# Side-chain recognition between a nanobody and CcmA

The target is the bacterial cell shape determination protein CcmA, or possibly one domain of it. The binder is a 122-residue nanobody.

Target sequence: MKSESDLKIEKLLKKGVKIPNPESIEIGPEVDTNRISGDGVVIYSGCKIFGRSMLILQGSILGYEGPVTIESCQIGPHVELKGGFFRNAVFLKKSSMGSGANVREGTILEEESSGRPPRL

Starting nanobody: QVQLQESGGGLVQAGDSLRLSCTTSGSTSSITLIGWFRQAPGEEREFGASILDDGLTNYADSVKGRFTISRDNAKNTVYLQMNSLKAEDTAVYYCAALVLVDSDRGNYDDYWGQGTQVTVSS

The site consists largely of loops. Target Leu55, Leu57, Val90 and Leu92 offer hydrophobic surface, while Ser37, Ser53, Gln58 and Gln74 offer hydrogen bonds. Target Arg35, Arg52 and Asp39 add charge. Numbering runs sequentially along each chain and follows no antibody scheme.

All structures and binding outcomes here are computer predictions, not measurements. Each mutant is built on and compared with the incumbent, the best design up to that point.

## T32S/Y59F

Binder Thr32 in CDR1 grazes target Arg35 and Leu55, and Tyr59 in CDR2 grazes target Gly106. The double swap ranks worse. It yields no reliable bound structure, so neither the loss of a methyl group nor that of a hydroxyl can be singled out.

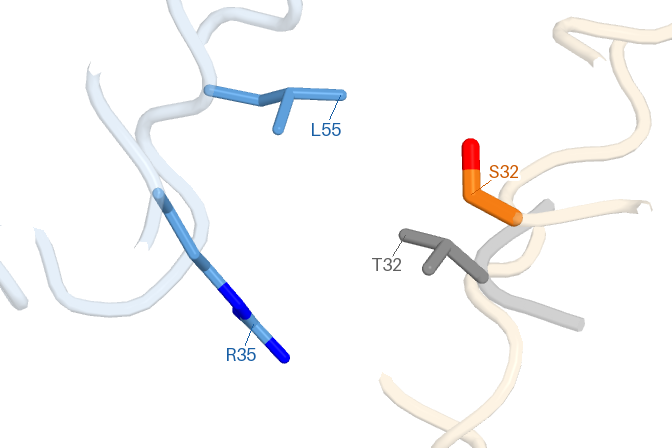
T32S beside target Arg35 and Leu55, with the old side chain gray, the new one orange and target residues blue. Throughout, dashed lines are the polar contacts of just the one model drawn; the text goes by what most predictions agree on, which may be fewer bonds.

## L56N

Leu56 in CDR2 lies loosely against target Ser53, Ser72 and Gln74. Predicted affinity increases with asparagine, and L56N enters the incumbent. Asn56 settles against Ser53. A small amide plausibly suits this polar patch better than a hydrocarbon side chain does.

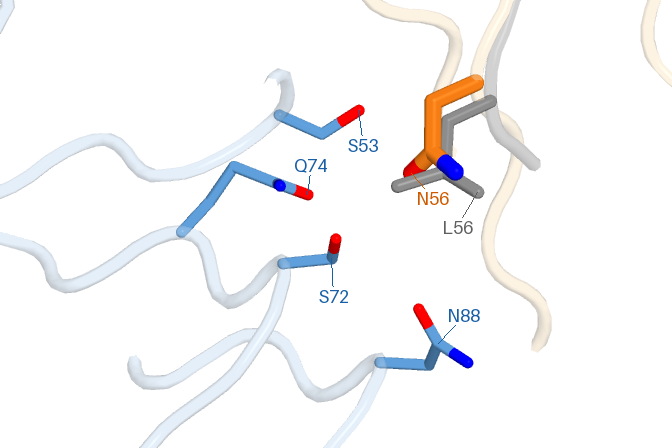
L56N with target Ser53, Ser72, Gln74 and Asn88.

## Y108H/D110V

In CDR3, Tyr108 rests on target Leu55 and Leu57 and makes a backbone hydrogen bond to Gln58. Binder Asp110 forms a salt bridge with target Arg119 and a hydrogen bond to the Leu120 backbone. Replacing both is predicted to be damaging.

His108 keeps Leu57 and Gln58 but loses Leu55, and Val110 only brushes target Pro77 and Leu92. The nanobody moves and releases the target's C-terminal tail, which may account for the decline.

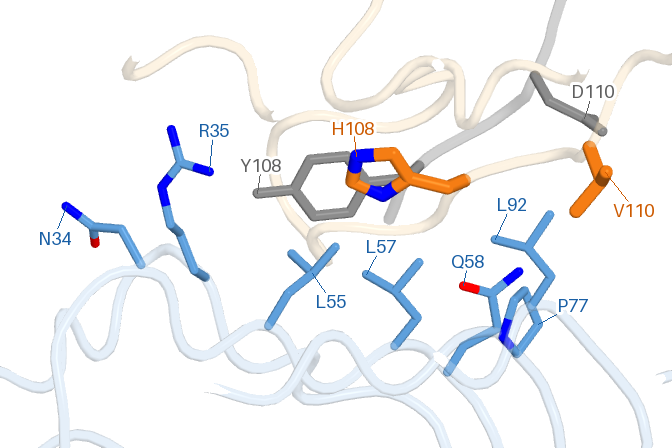
Y108H/D110V with target residues including Leu55, Leu57, Gln58, Pro77 and Leu92.

## G106L

Gly106 in CDR3 makes a backbone hydrogen bond to target Ser37. With leucine here, the design ranks far worse. No dependable complex emerges, so contacts cannot explain the result, although a bulky side chain could crowd the loop or restrict its backbone.

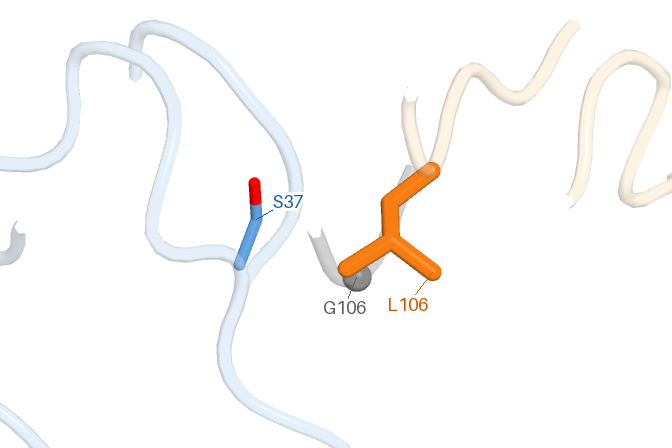
G106L beside target Ser37.

## D54R/A96P

Asp54 in CDR2 pairs with target Arg52 and hydrogen-bonds to Ser53, while binder Ala96 contacts target Leu120. Predicted affinity decreases for this mutant.

Arg54 finds a salt bridge with target Asp32 but brings positive charge close to Arg35 and Arg52. Pro96 keeps no stable contact. Repulsion or a proline-distorted CDR3 could each be responsible.

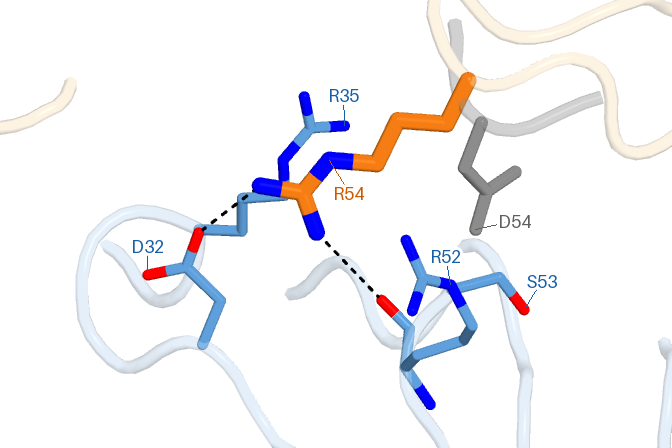
D54R with target Asp32, Arg35, Arg52 and Ser53.

## N58L/G106T

Asn58 in CDR2 hydrogen-bonds to target Gln74 and leans on Val90, and binder Gly106 has its backbone bond to target Ser37. The mutant ranks worse.

Thr106 keeps that bond, adds one to target Lys15 and meets Ile36. Leu58 touches Gln74 but cannot hydrogen-bond through its side chain. As the binder reorients, its Leu33 and Leu52 also leave Gln74. Disruption there may outweigh the gains, though neither swap is isolated.

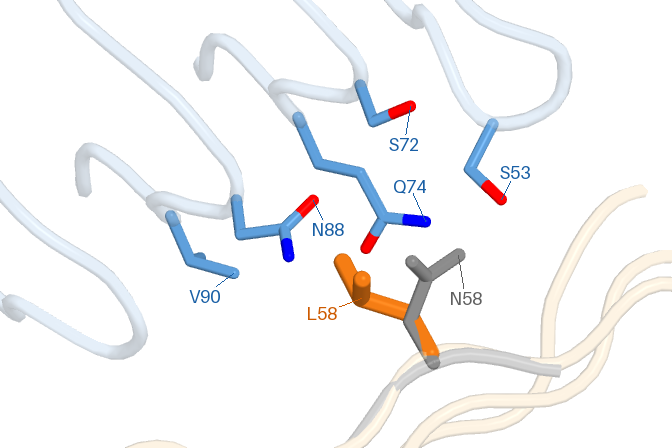
N58L with target Ser53, Ser72, Gln74, Asn88 and Val90, the old binder overlaid on the new pose.

## D54Y/A97W

Binder Asp54 holds target Arg52 and Ser53, and Ala97 at the base of CDR3 skims target Leu120. Introducing two aromatic residues is predicted to be severely damaging.

Tyr54 lies against target Arg35 and Arg52 and bonds to Asp32, but aspartate's salt bridge and Ser53 bond are gone. Trp97 finds no lasting partner. Lost polar contacts and added bulk are both possible causes.

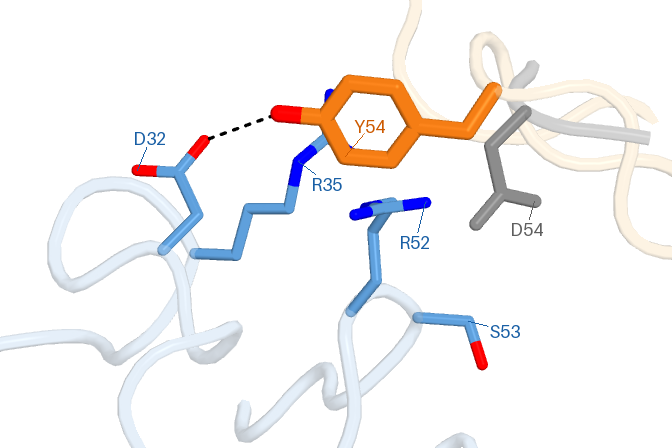
D54Y with target Asp32, Arg35, Arg52 and Ser53.

## D110L

Binder Asp110 ties down the target's tail through Arg119 and Leu120. Predicted affinity decreases sharply with leucine.

Leu110 makes no persistent contact, the nanobody shifts, and framework Phe37 and Arg45 lose target Leu120 and Pro118. This binding arrangement seems to depend on the carboxylate as an anchor.

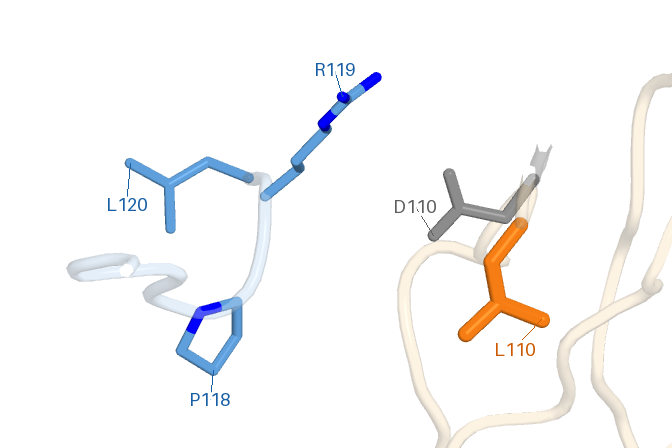
D110L with target Pro118, Arg119 and Leu120.

## L33V/R105Y

Leu33 in CDR1 presses against target Gln74. Arg105 in CDR3 forms a salt bridge with target Asp39 and backbone hydrogen bonds with Ser37 and Gly38. The pair of swaps ranks much worse.

The shorter Val33 merely grazes target Leu55, and Tyr105 retains only the Gly38 bond. Binder Gly106 also loses its bond to Ser37. Both sites appear weakened, and their shares of the loss cannot be separated.

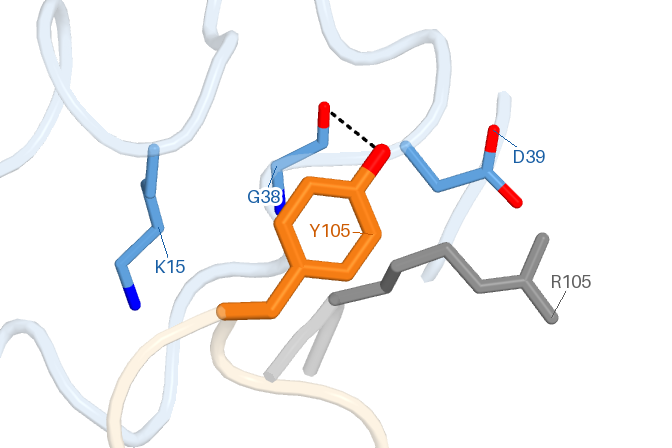
R105Y with target Lys15, Gly38 and Asp39.

## T32S

Binder Thr32, in light contact with target Arg35 and Leu55, now changes alone. The swap is predicted to be strongly damaging, and again no trustworthy complex results. Such faint contacts do not explain the size of the effect. Threonine's branched side chain may help shape CDR1.

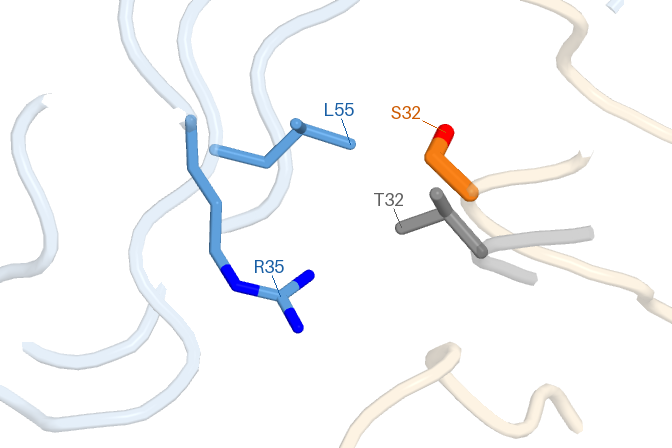
T32S beside target Arg35 and Leu55.

## G106L/Y108H

Binder Gly106 bonds through its backbone to target Ser37, while Tyr108 covers target Leu55 and Leu57 and bonds to Gln58. Together these swaps are predicted to be advantageous, and both join L56N in the incumbent.

Leu106 nestles among target Arg35, Ile36, Ser37 and Leu57, and His108 keeps Leu57 and Gln58. The nanobody resettles, giving up target Pro118, Leu120 and the Arg52 salt bridge while making new contacts with Asn88, Val90 and Ser95.

G106L alone ranked far worse on the same background, so its value depends on its neighbor. The smaller histidine may leave room for leucine, but Y108H is never tested alone.

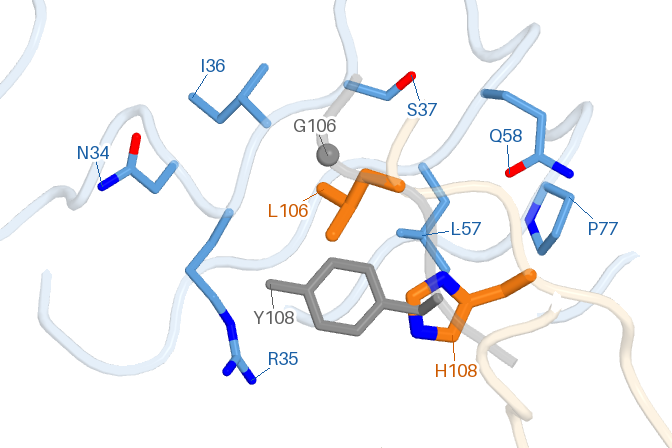
G106L/Y108H with target residues including Arg35, Ile36, Ser37, Leu57 and Gln58.

## D54H

In the new arrangement, binder Asp54 hydrogen-bonds to target Ser53. Histidine here brings a large decrease in predicted affinity.

His54 only skims target Arg35 and Arg52, the Ser53 bond disappears, and the displaced binder loses contacts with target Gly76, Asn88 and Ser95. Aspartate apparently matters even without its salt bridge.

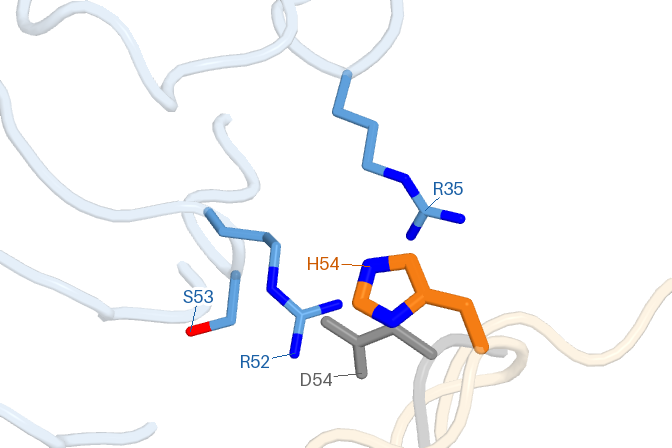
D54H with target Arg35, Arg52 and Ser53.

## N107E

Asn107 in CDR3 sits against target Gln58. The glutamate mutant ranks far worse.

Glu107 still reaches Gln58, but places a negative charge near target Asp39. Repulsion is the likely cause, and the binder shifts so that its framework loses contacts with target Lys94 and Ser95.

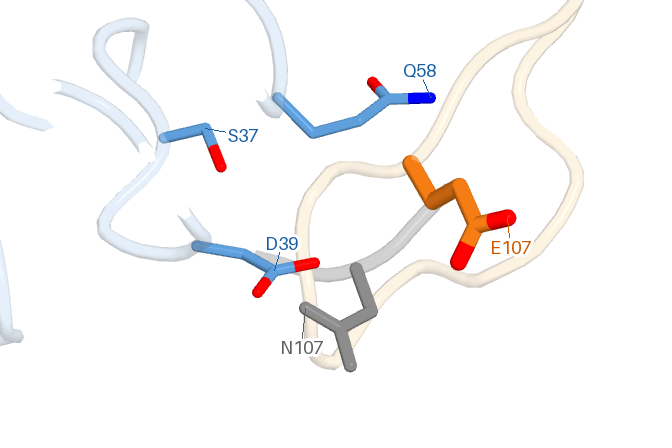
N107E with target Ser37, Asp39 and Gln58.

## S50T/N58S

Binder Ser50 lightly touches target Gln74 and Val90, and Asn58 bonds to Gln74 while resting on target Asn88. Predicted affinity decreases steeply when both are replaced.

Thr50 remains marginal, and Ser58 loses the Gln74 bond. New contacts elsewhere in the shifted complex do not compensate. As with N58L, loss of the amide is a plausible cause, but a second swap again clouds the attribution.

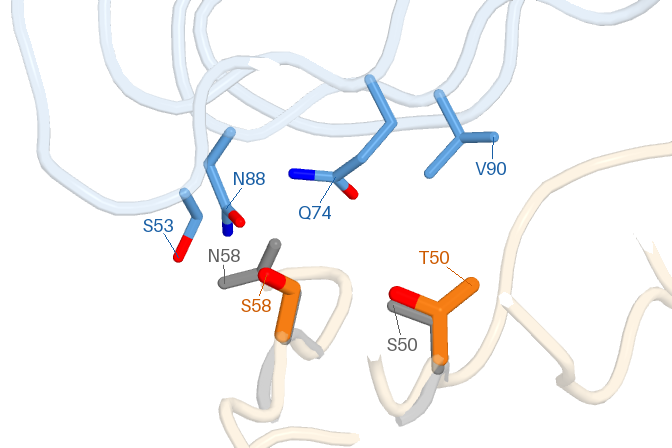
S50T/N58S with target Ser53, Gln74, Asn88 and Val90, the old binder overlaid on the new pose.

## L52I

Leu52 in CDR2 lies against target Ser53 and Gln74. Its isomer isoleucine is predicted to be damaging.

Ile52 keeps both partners, so local contacts do not explain the result. The binder moves, trading framework contacts at target Lys94 and Ser95 for CDR3 contacts at Lys93.

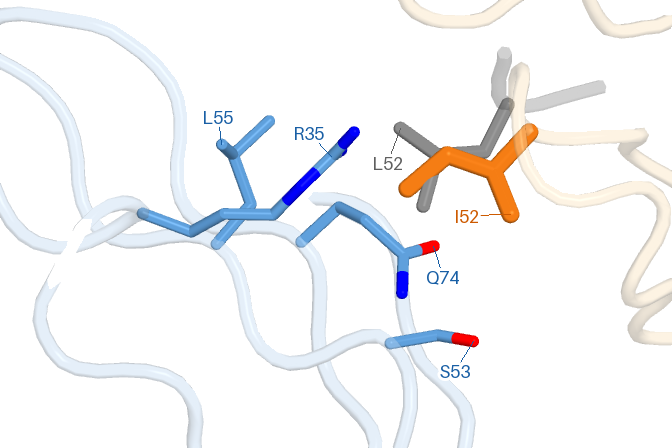
L52I with target Arg35, Ser53, Leu55 and Gln74.

## D54Q

Binder Asp54, hydrogen-bonded to target Ser53, becomes a longer, neutral amide. This mutant ranks far below the incumbent.

Gln54 leans on target Arg35 instead, and the complex shifts. Every replacement tried here is larger than aspartate, lacks its negative charge and loses the Ser53 bond. This suggests that a short acid best fits this arginine-flanked spot.

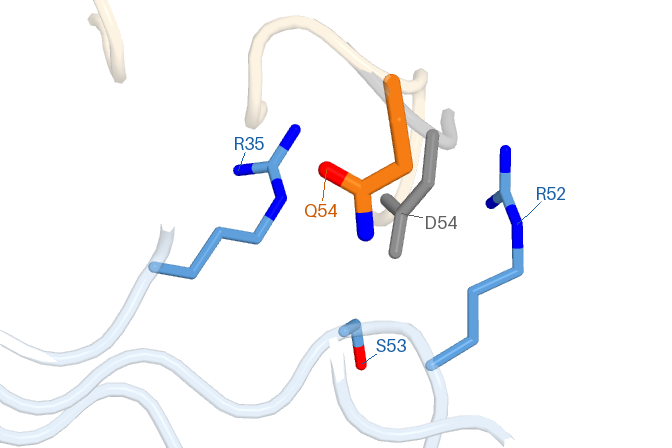
D54Q with target Arg35, Arg52 and Ser53.

## D110V

Binder Asp110, no longer paired with target Arg119, makes only glancing contact with Lys94. With valine, predicted affinity increases, and D110V is added to the incumbent.

Val110 fits against target Pro77 and Leu92 as the binder adjusts, losing contacts at Gly76 and Ser95. The earlier hydrophobic swaps here removed a working salt bridge. This one probably costs little and covers nonpolar surface.

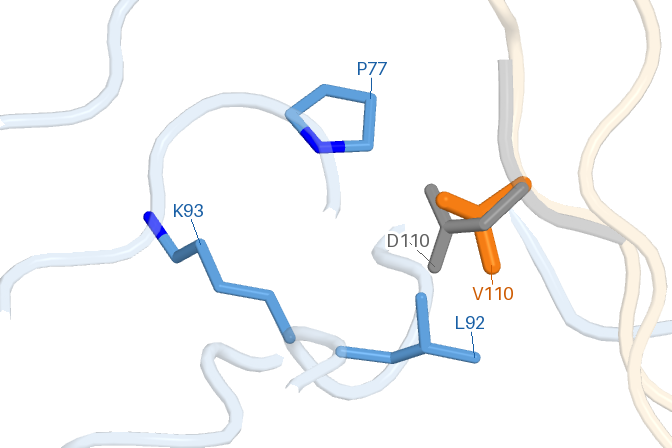
D110V with target Pro77, Leu92 and Lys93, the old binder overlaid on the new pose.

## L52I

Binder Leu52 still contacts target Ser53 and Gln74, now on the Val110 background. Isoleucine is predicted to be tolerated, ranking about level, and the incumbent keeps leucine.

Ile52 retains only Gln74, but binder Asn56 gains a hydrogen bond to Ser53 in the shifted complex. That may offset the lost contact.

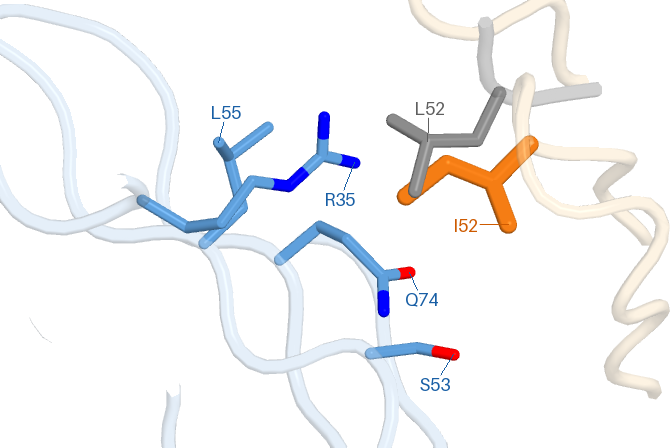
L52I with target Arg35, Ser53, Leu55 and Gln74.

## The resulting design

The best design carries L56N/G106L/Y108H/D110V. It ranks far better than the starting nanobody, and its interface is predicted with confidence.

Final nanobody: QVQLQESGGGLVQAGDSLRLSCTTSGSTSSITLIGWFRQAPGEEREFGASILDDGNTNYADSVKGRFTISRDNAKNTVYLQMNSLKAEDTAVYYCAALVLVDSDRLNHDVYWGQGTQVTVSS

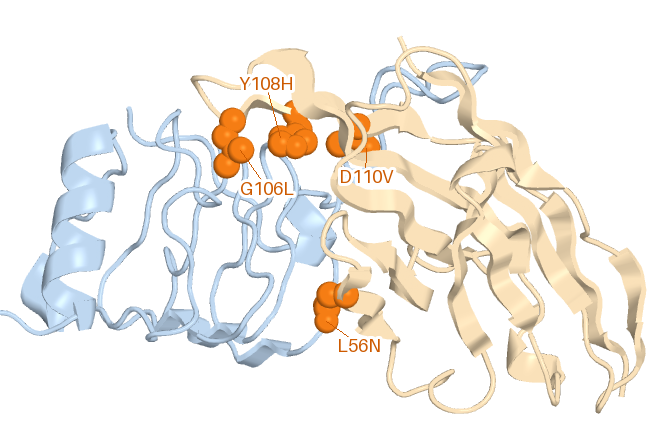
The whole final complex, with the target pale blue, the binder pale orange and side chains that differ from the start as orange spheres.

## What CcmA asks of a binder

In CDR2, the predictions favor compact polar side chains: Asp54 and Asn56 at target Ser53, and Asn58 at target Gln74. Binder Asp53 pairs with target Arg35, and position 52 takes leucine or, in the final background, isoleucine. In CDR1, Thr32 is best kept, and Leu33 covers target Gln74 and Val90.

In CDR3, the favored pattern is Arg105 and neutral Asn107 facing target Asp39, with Leu106 and His108 together over target Leu57. Binder Leu98 bridges target Leu57 and Leu92, and Val110 covers Pro77 and Leu92. Framework Phe37, Phe47 and Trp112 extend this contact across the target from Ala89 to Ser95, although they are never varied.

The predictions disfavor larger, nonacidic residues at binder position 54, negative charge at 107, serine at 32 and leucine at 106 while Tyr108 remains. They also disfavor a hydrophobic residue at 110 as long as aspartate there anchors the target's tail. A swap that ranks worse in one binding arrangement can therefore deserve another test once its neighbors have changed.